# Designing a nanobody against the putative Fis-like DNA-binding protein of Marinicella

Target sequence: MSANQPNQKAFTRDSVRRYLESLNGHKANQLYDLVIEETERGMILEVLKWCKGNRSNAADILGITRTTLRNKMNKLKIS

Starting nanobody, numbered sequentially along the chain: QVQLQESGGGLVQAGGSLRLSCAASGNDYSEVSMGWYRQAPGKEREFVAAILYSGSTNYADSVKGRFTISRDNAKNTVYLQMNSLKPEDTAVYYCASLLYGYWGQGTQVTVSS

Predicted starting complex, target first:
């Protein structure tokens, strides 16, 4: 097995560590939202691209309701 | 692959204001959560402010109430409005991605008394 295989968990851990180190003693109070919003935005954008913007199909693929997808898109500034 | 370019630094008198801009360009990561950091001579770099892509913000205690971070997603640009500037705000200011390790070159801000 290649040691260079993509690893989403390892990437996330590295990103979190870099962020915490960059705060240099400032209290972290947005970490959950920072990581989750970045991940959700990427996932939703790619599924929407796959579905050519069809939100009903995207919601089906994501396994969430259309209302939930709409609310996430609004919060994440996805139009 | 992401390029960050700061602008808006300069010399300003205490009590004055400056607005820094950070334009992001490049593939795939131009619309990510961003932050401002600063480094004064002889000191470690410190966190100043962050803005998530969704608009949520966070500030270091030393700048709360004086600095405002904002973003214009249509222009892929993040701003730092700095009001009521003090000599201790003198530093090189850097914009950076919060999760991806991309940094700008920095822009000098000098606050004279």
């Amino acid at each position: 097995m290649s040691a260079n295989q993509p690893n989403q968990k390892a990437f996330t851990r590295d990103s979190v560590r870099r962020y915490l180190e960059s705060l240099n003693g400032h209290k972290a109070n947005q970490l959950y939202d920072l990581v989750i919003e970045e991940t959700e935005r990427g996932m939703i954008l790619e599924v929407l691209k796959w579905c050519k913007g069809n939100r009903s199909n995207a919601a089906d693929i994501l396994g969430i309701t259309r209302t939930t997808l709409r609310n996430k898109m609004n919060k994440l500034k996805i139009s | 692959q992401v390029q960050l370019q700061e602008s808006g630094g300069g010399l300003v008198q205490a009590g004055g204001s400056l607005r820094l801009s950070c334009a992001a360009s490049g593939n795939d990561y131009s619309e990510v959560s961003m932050g401002w950091y600063r480094q004064a001579p002889g000191k470690e770099r410190e966190f100043v402010a962050a803005i998530l892509y969704s608009g949520s913000t966070n500030y270091a205690d030393s700048v709360k109430g004086r600095f405002t971070i904002s973003r214009d997603n249509a222009k892929n640009t993040v701003y730092l409005q700095m009001n009521s500037l003090k000599p201790e705000d003198t530093a090189v200011y850097y914009c950076a991605s919060l999760l991806y390790g991309y940094w700008g070159q920095g822009t000098q801000v000098t606050v004279s008394s």

Every structure and binding effect described here is computed, not measured.

## The loops and the target's helices

Problem: If the nanobody receives Y53K and L99F, would you expect a stronger or weaker binder?

Solution: Much weaker, by prediction. In CDR2, Y53 hydrogen-bonds to target R41 and lies against R41 and K77. In CDR3, L99 nestles among target S15, L34, V35 and E38. The candidate cannot be placed reliably; charge repulsion at K53 or crowding by F99 could be responsible.

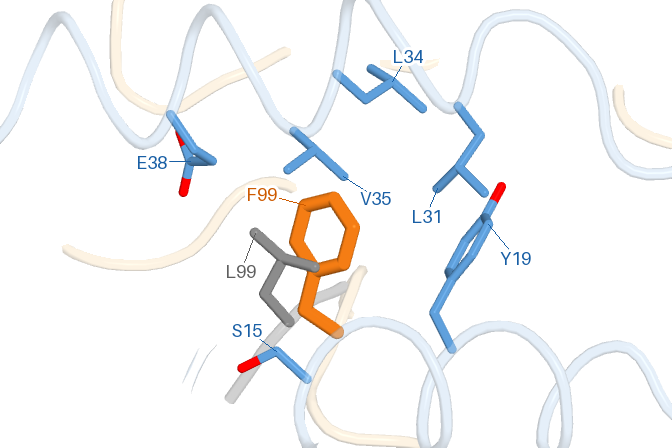
L99F, with the old side chain gray, the new one orange, and target residues including S15, L34, V35 and E38 blue. Dashes in these pictures mark polar contacts in a single prediction; the description keeps to bonds found in a majority of the models.

Problem: Characterise the predicted outcome of S56E with N58Y.

Solution: Impaired binding is predicted. S56 only grazes target Q30, but N58 hydrogen-bonds to target H26 and N29. No dependable pose emerges, perhaps because tyrosine is too large to preserve those bonds, though E56 may contribute.

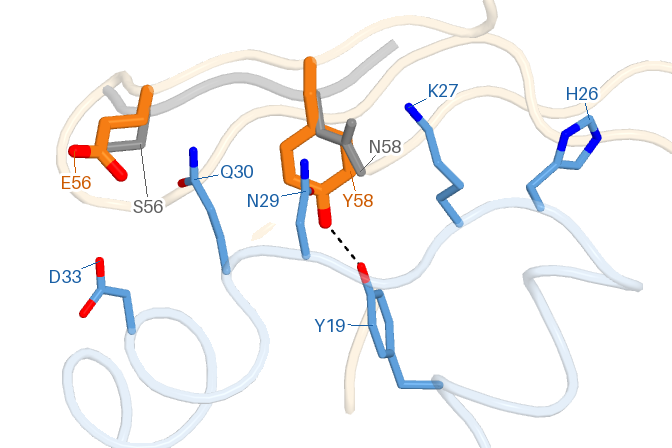
N58Y and S56E near target H26, N29 and Q30.

Problem: What happens to binding in the Y29D, E31R candidate?

Solution: It is predicted to rise, and this becomes the current lead. Binder position 29 has no lasting contact before or after. Position 31 trades a salt bridge with target R41 for a backbone hydrogen bond, which does not readily explain the gain.

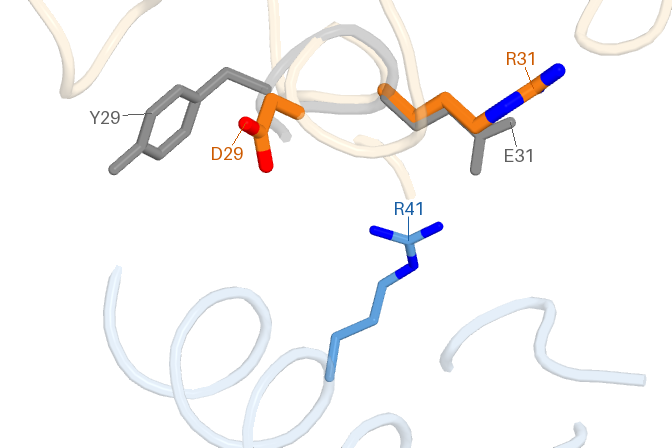
E31R and Y29D with target R41.

## The surface around target L34

Problem: Would L52R with Y100I make a stronger or weaker binder?

Solution: Far weaker, as modelled. In the current lead, L52 rests against target Q30, D33 and L34, while Y100 touches target F11 and hydrogen-bonds to E38. The candidate has no trustworthy pose. Arginine brings charge to a partly greasy patch and isoleucine lacks a hydroxyl, so either could hurt.

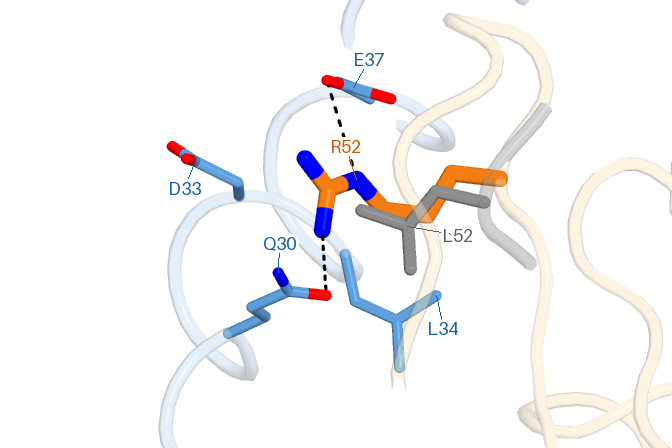
L52R beside target Q30, D33, L34 and E37.

Problem: Characterise the outcome of L52N with L98W.

Solution: Predicted binding is severely impaired. Both leucines cover target L34, and L98 also meets target Y19. The new contacts are uncertain, but asparagine may be too polar here, or tryptophan too bulky.

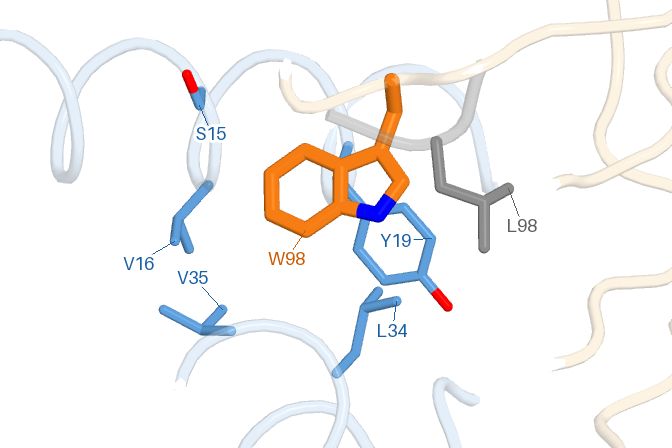
L98W near target Y19, L34 and V35.

## CDR2 and CDR1 along the rim

Problem: What happens to binding with N58D?

Solution: It is expected to go up, and the edit joins the current lead. Aspartate keeps the hydrogen bonds to target H26 and N29 and the contact with Q30, while binder S56 gains a backbone hydrogen bond to Q30. A charged group of nearly the same shape plausibly accepts hydrogen bonds better.

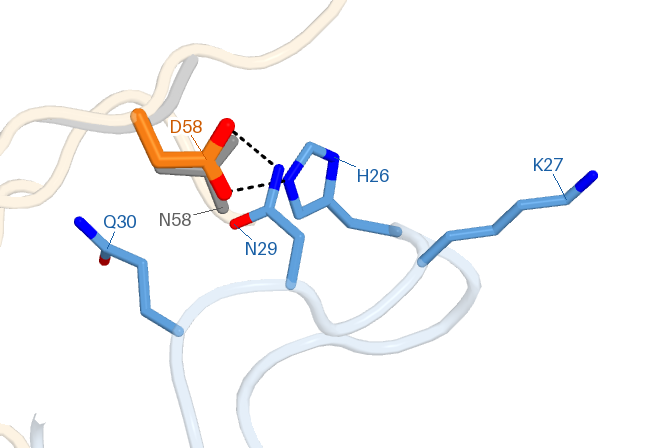
N58D beside target H26, K27, N29 and Q30.

Problem: If L52F and S54R are made, is the binder stronger or weaker?

Solution: Neither; the prediction is comparable, so the current lead stays. R54 replaces serine's hydrogen bond to target E37 with a salt bridge, but sits against the like-charged target K75. F52 keeps target Q30 and L34 but loses D33. Elsewhere, binder D29 and Y53 gain contacts with target R41 and L76 respectively, while S56 and D58 lose theirs with Q30. Gains and losses seem to cancel.

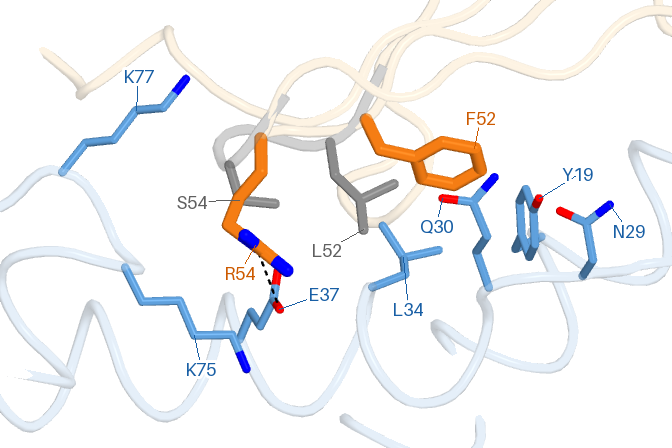
L52F and S54R near target Q30, L34, E37 and K75.

Problem: Characterise the outcome of D28E.

Solution: Computed binding is about unchanged, and the edit is not kept. D28 has no steady partner, whereas the longer glutamate forms a salt bridge with target R41 and touches L45. Added contacts need not improve a design.

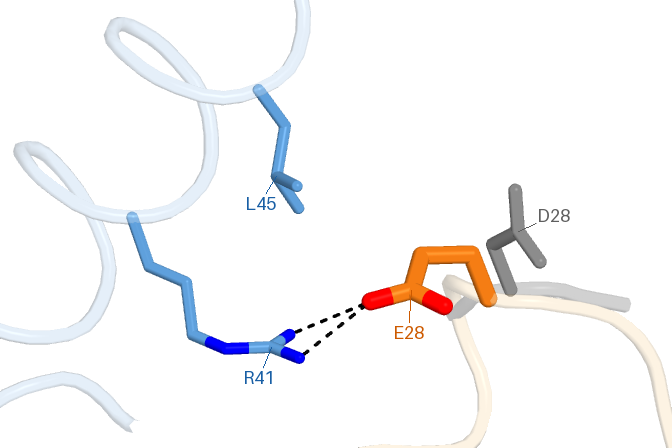
D28E with target R41 and L45.

## The leucines of CDR2 and CDR3

Problem: What happens to binding in the L52H, L99T candidate?

Solution: It is predicted to drop sharply. The two leucines both touch target L34, and without them no reliable placement is found. More polar side chains probably suit this hydrophobic surface poorly.

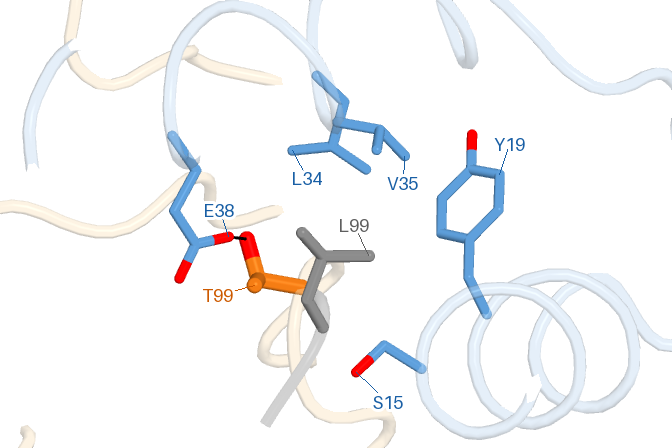
L99T near target S15, L34, V35 and E38.

Problem: Would you call the L52V, L99G candidate stronger or weaker?

Solution: Much weaker, according to the prediction. V52 still touches target Q30 and L34, though not D33. G99 merely brushes target S15, R18 and Y19, giving up leucine's packing and its backbone hydrogen bond to S15. The emptied space is a likely cause, although the edits are not tested apart.

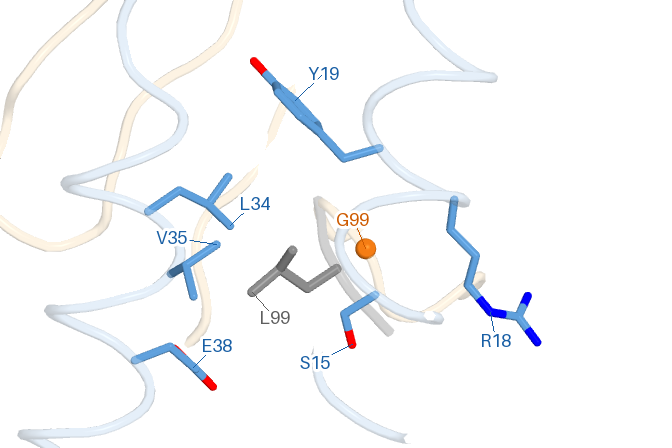
L99G among target S15, R18, Y19, L34, V35 and E38.

Problem: Characterise the outcome of T57F with L98R.

Solution: Modelled binding is greatly impaired. F57 gains a backbone hydrogen bond to target Q30, and R98 adds hydrogen bonds to Y19 and Q30 while still touching Y19 and L34. However, binder F47 loses target L23, L52 loses D33, and L99 loses its bond to S15. Those losses, or the cost of burying a charge, may outweigh the new bonds.

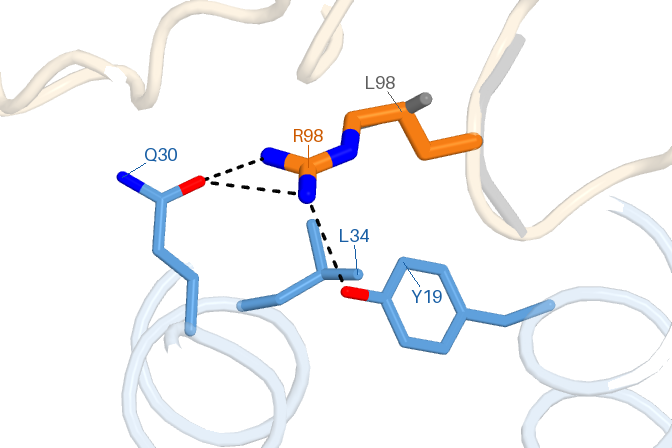
L98R beside target Y19, Q30 and L34.

## Around target E37, E38 and R41

Problem: What happens to binding with Y53R?

Solution: It is expected to go down. Tyrosine lies against target R41 and K77. Arginine gains a salt bridge with target E38, and binder D29 gains one with R41, but R53 leaves K77 and puts positive charge beside R41. A neutral ring apparently suits these basic neighbours better.

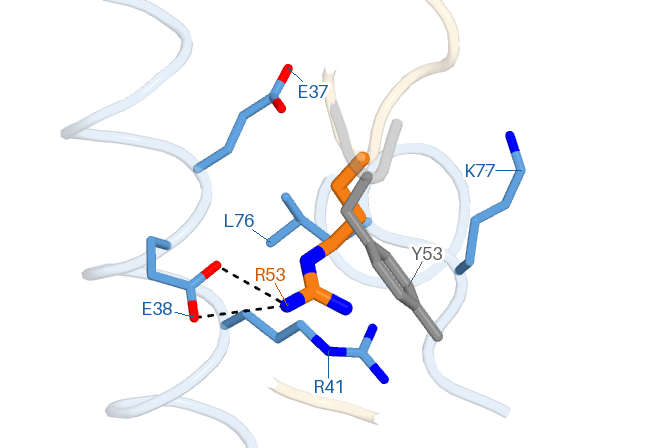
Y53R near target E38, R41 and K77.

Problem: If S33G and D58N are made, is the result stronger or weaker?

Solution: Far weaker, by prediction. Binder S33 holds target E38 through backbone and side-chain hydrogen bonds, which vanish with glycine. N58 keeps its bond to target N29 but not H26. New packing by binder V32 and Y53 evidently fails to compensate. Reversing the earlier gain at 58 probably costs something, and S33G may add to it.

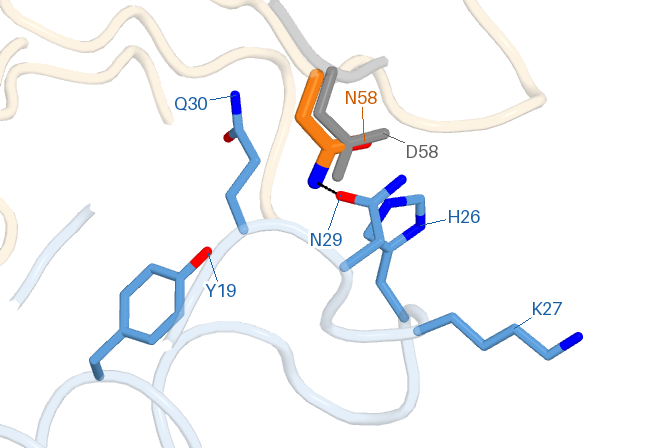
D58N beside target H26, N29 and Q30.

Problem: Characterise the outcome of V32I with M34L in the binder's CDR1.

Solution: Improved binding is predicted, and both edits enter the current lead. Position 32 only skims target E38 before and after, and binder position 34 has no steady target contact. The contacts leave the gain unexplained; better support for neighbouring S33 is one possibility.

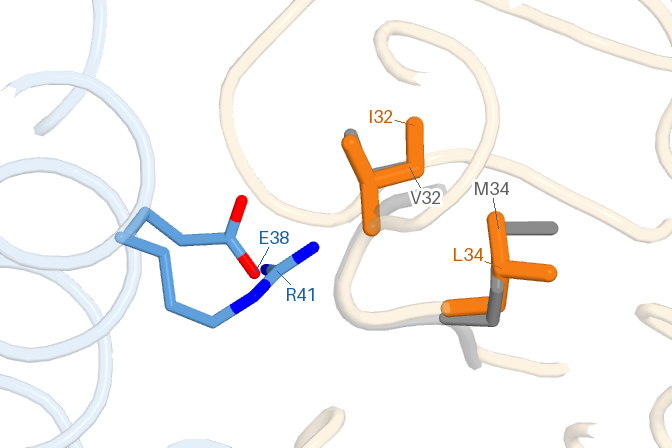
V32I and M34L with target E38 and R41.

Problem: What happens to binding with Y100I alone?

Solution: It is predicted to fall. Isoleucine only grazes target R18 and E38, losing tyrosine's contact with F11 and hydrogen bond to E38. The site seems to reward the ring's reach and its hydroxyl over hydrophobicity alone.

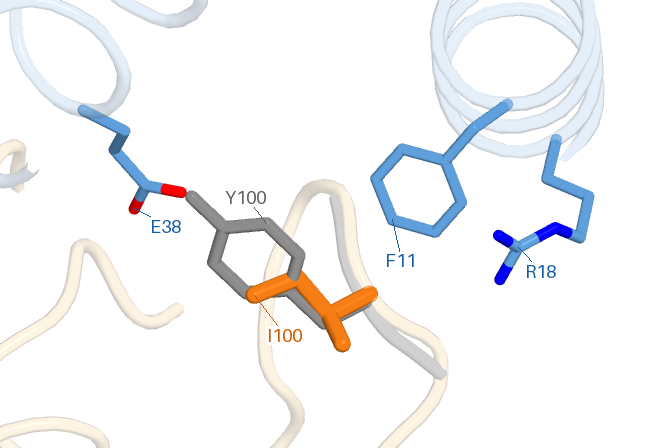
Y100I near target F11, R18 and E38.

Problem: Would S54D with L99M give a stronger or weaker binder?

Solution: Much weaker, as computed. S54 hydrogen-bonds to target E37, and L99 fits against target S15, L34, V35 and E38. The candidate has no convincing pose. Aspartate may repel E37, and flexible methionine may fit less snugly than branched leucine.

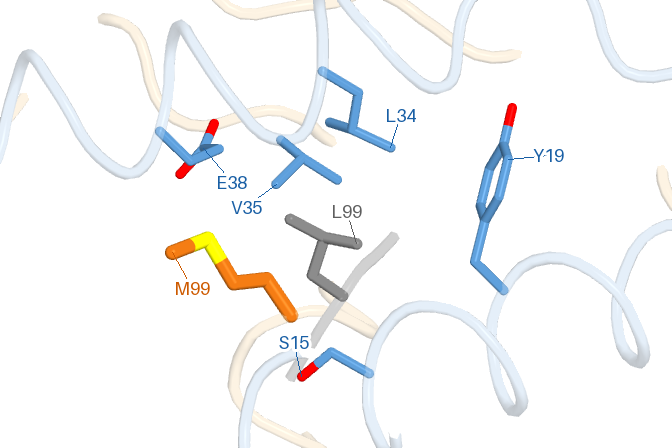
L99M, laid onto the earlier design's pose, near target S15, L34, V35 and E38.

## The whole interface

The best design carries Y29D, E31R, V32I, M34L and N58D. Its predicted binding is far better than the start's, with moderate confidence in the modelled interface.

Final sequence: QVQLQESGGGLVQAGGSLRLSCAASGNDDSRISLGWYRQAPGKEREFVAAILYSGSTDYADSVKGRFTISRDNAKNTVYLQMNSLKPEDTAVYYCASLLYGYWGQGTQVTVSS

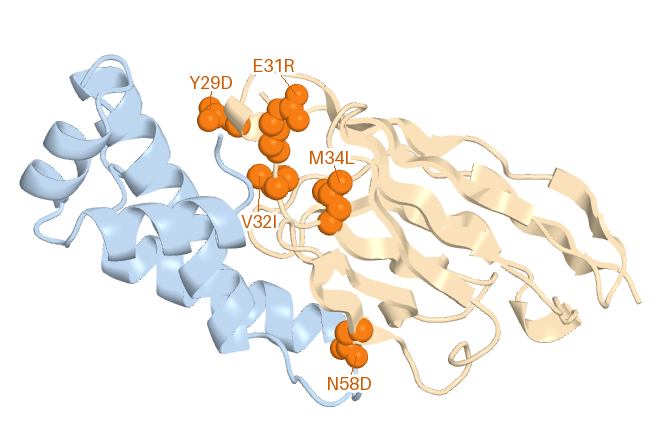
The final complex, with the target pale blue, the binder pale orange and side chains that differ from the start as orange spheres.

The predictions favor leucines at binder positions 52, 98 and 99 around target L34, although these are only ever edited alongside another position, and phenylalanine appears tolerable at 52. They favor tyrosine at 53, against target R41 and K77, and at 100, against F11 and E38. Small polar side chains complete the site: binder S33 bonds to target E38, S54 to E37, and D58, preferred over asparagine, to H26 and N29. Framework Y37 and F47 also touch the target but are untested. The retained CDR1 pairs help despite little direct contact.

The predictions argue against arginine at 53 and isoleucine at 100. Less certainly, because the evidence comes from paired edits, they disfavor polar or charged replacements for the three leucines, reshaping 98 or 99, glycine at 33, an acid at 54 and a bulky ring at 58.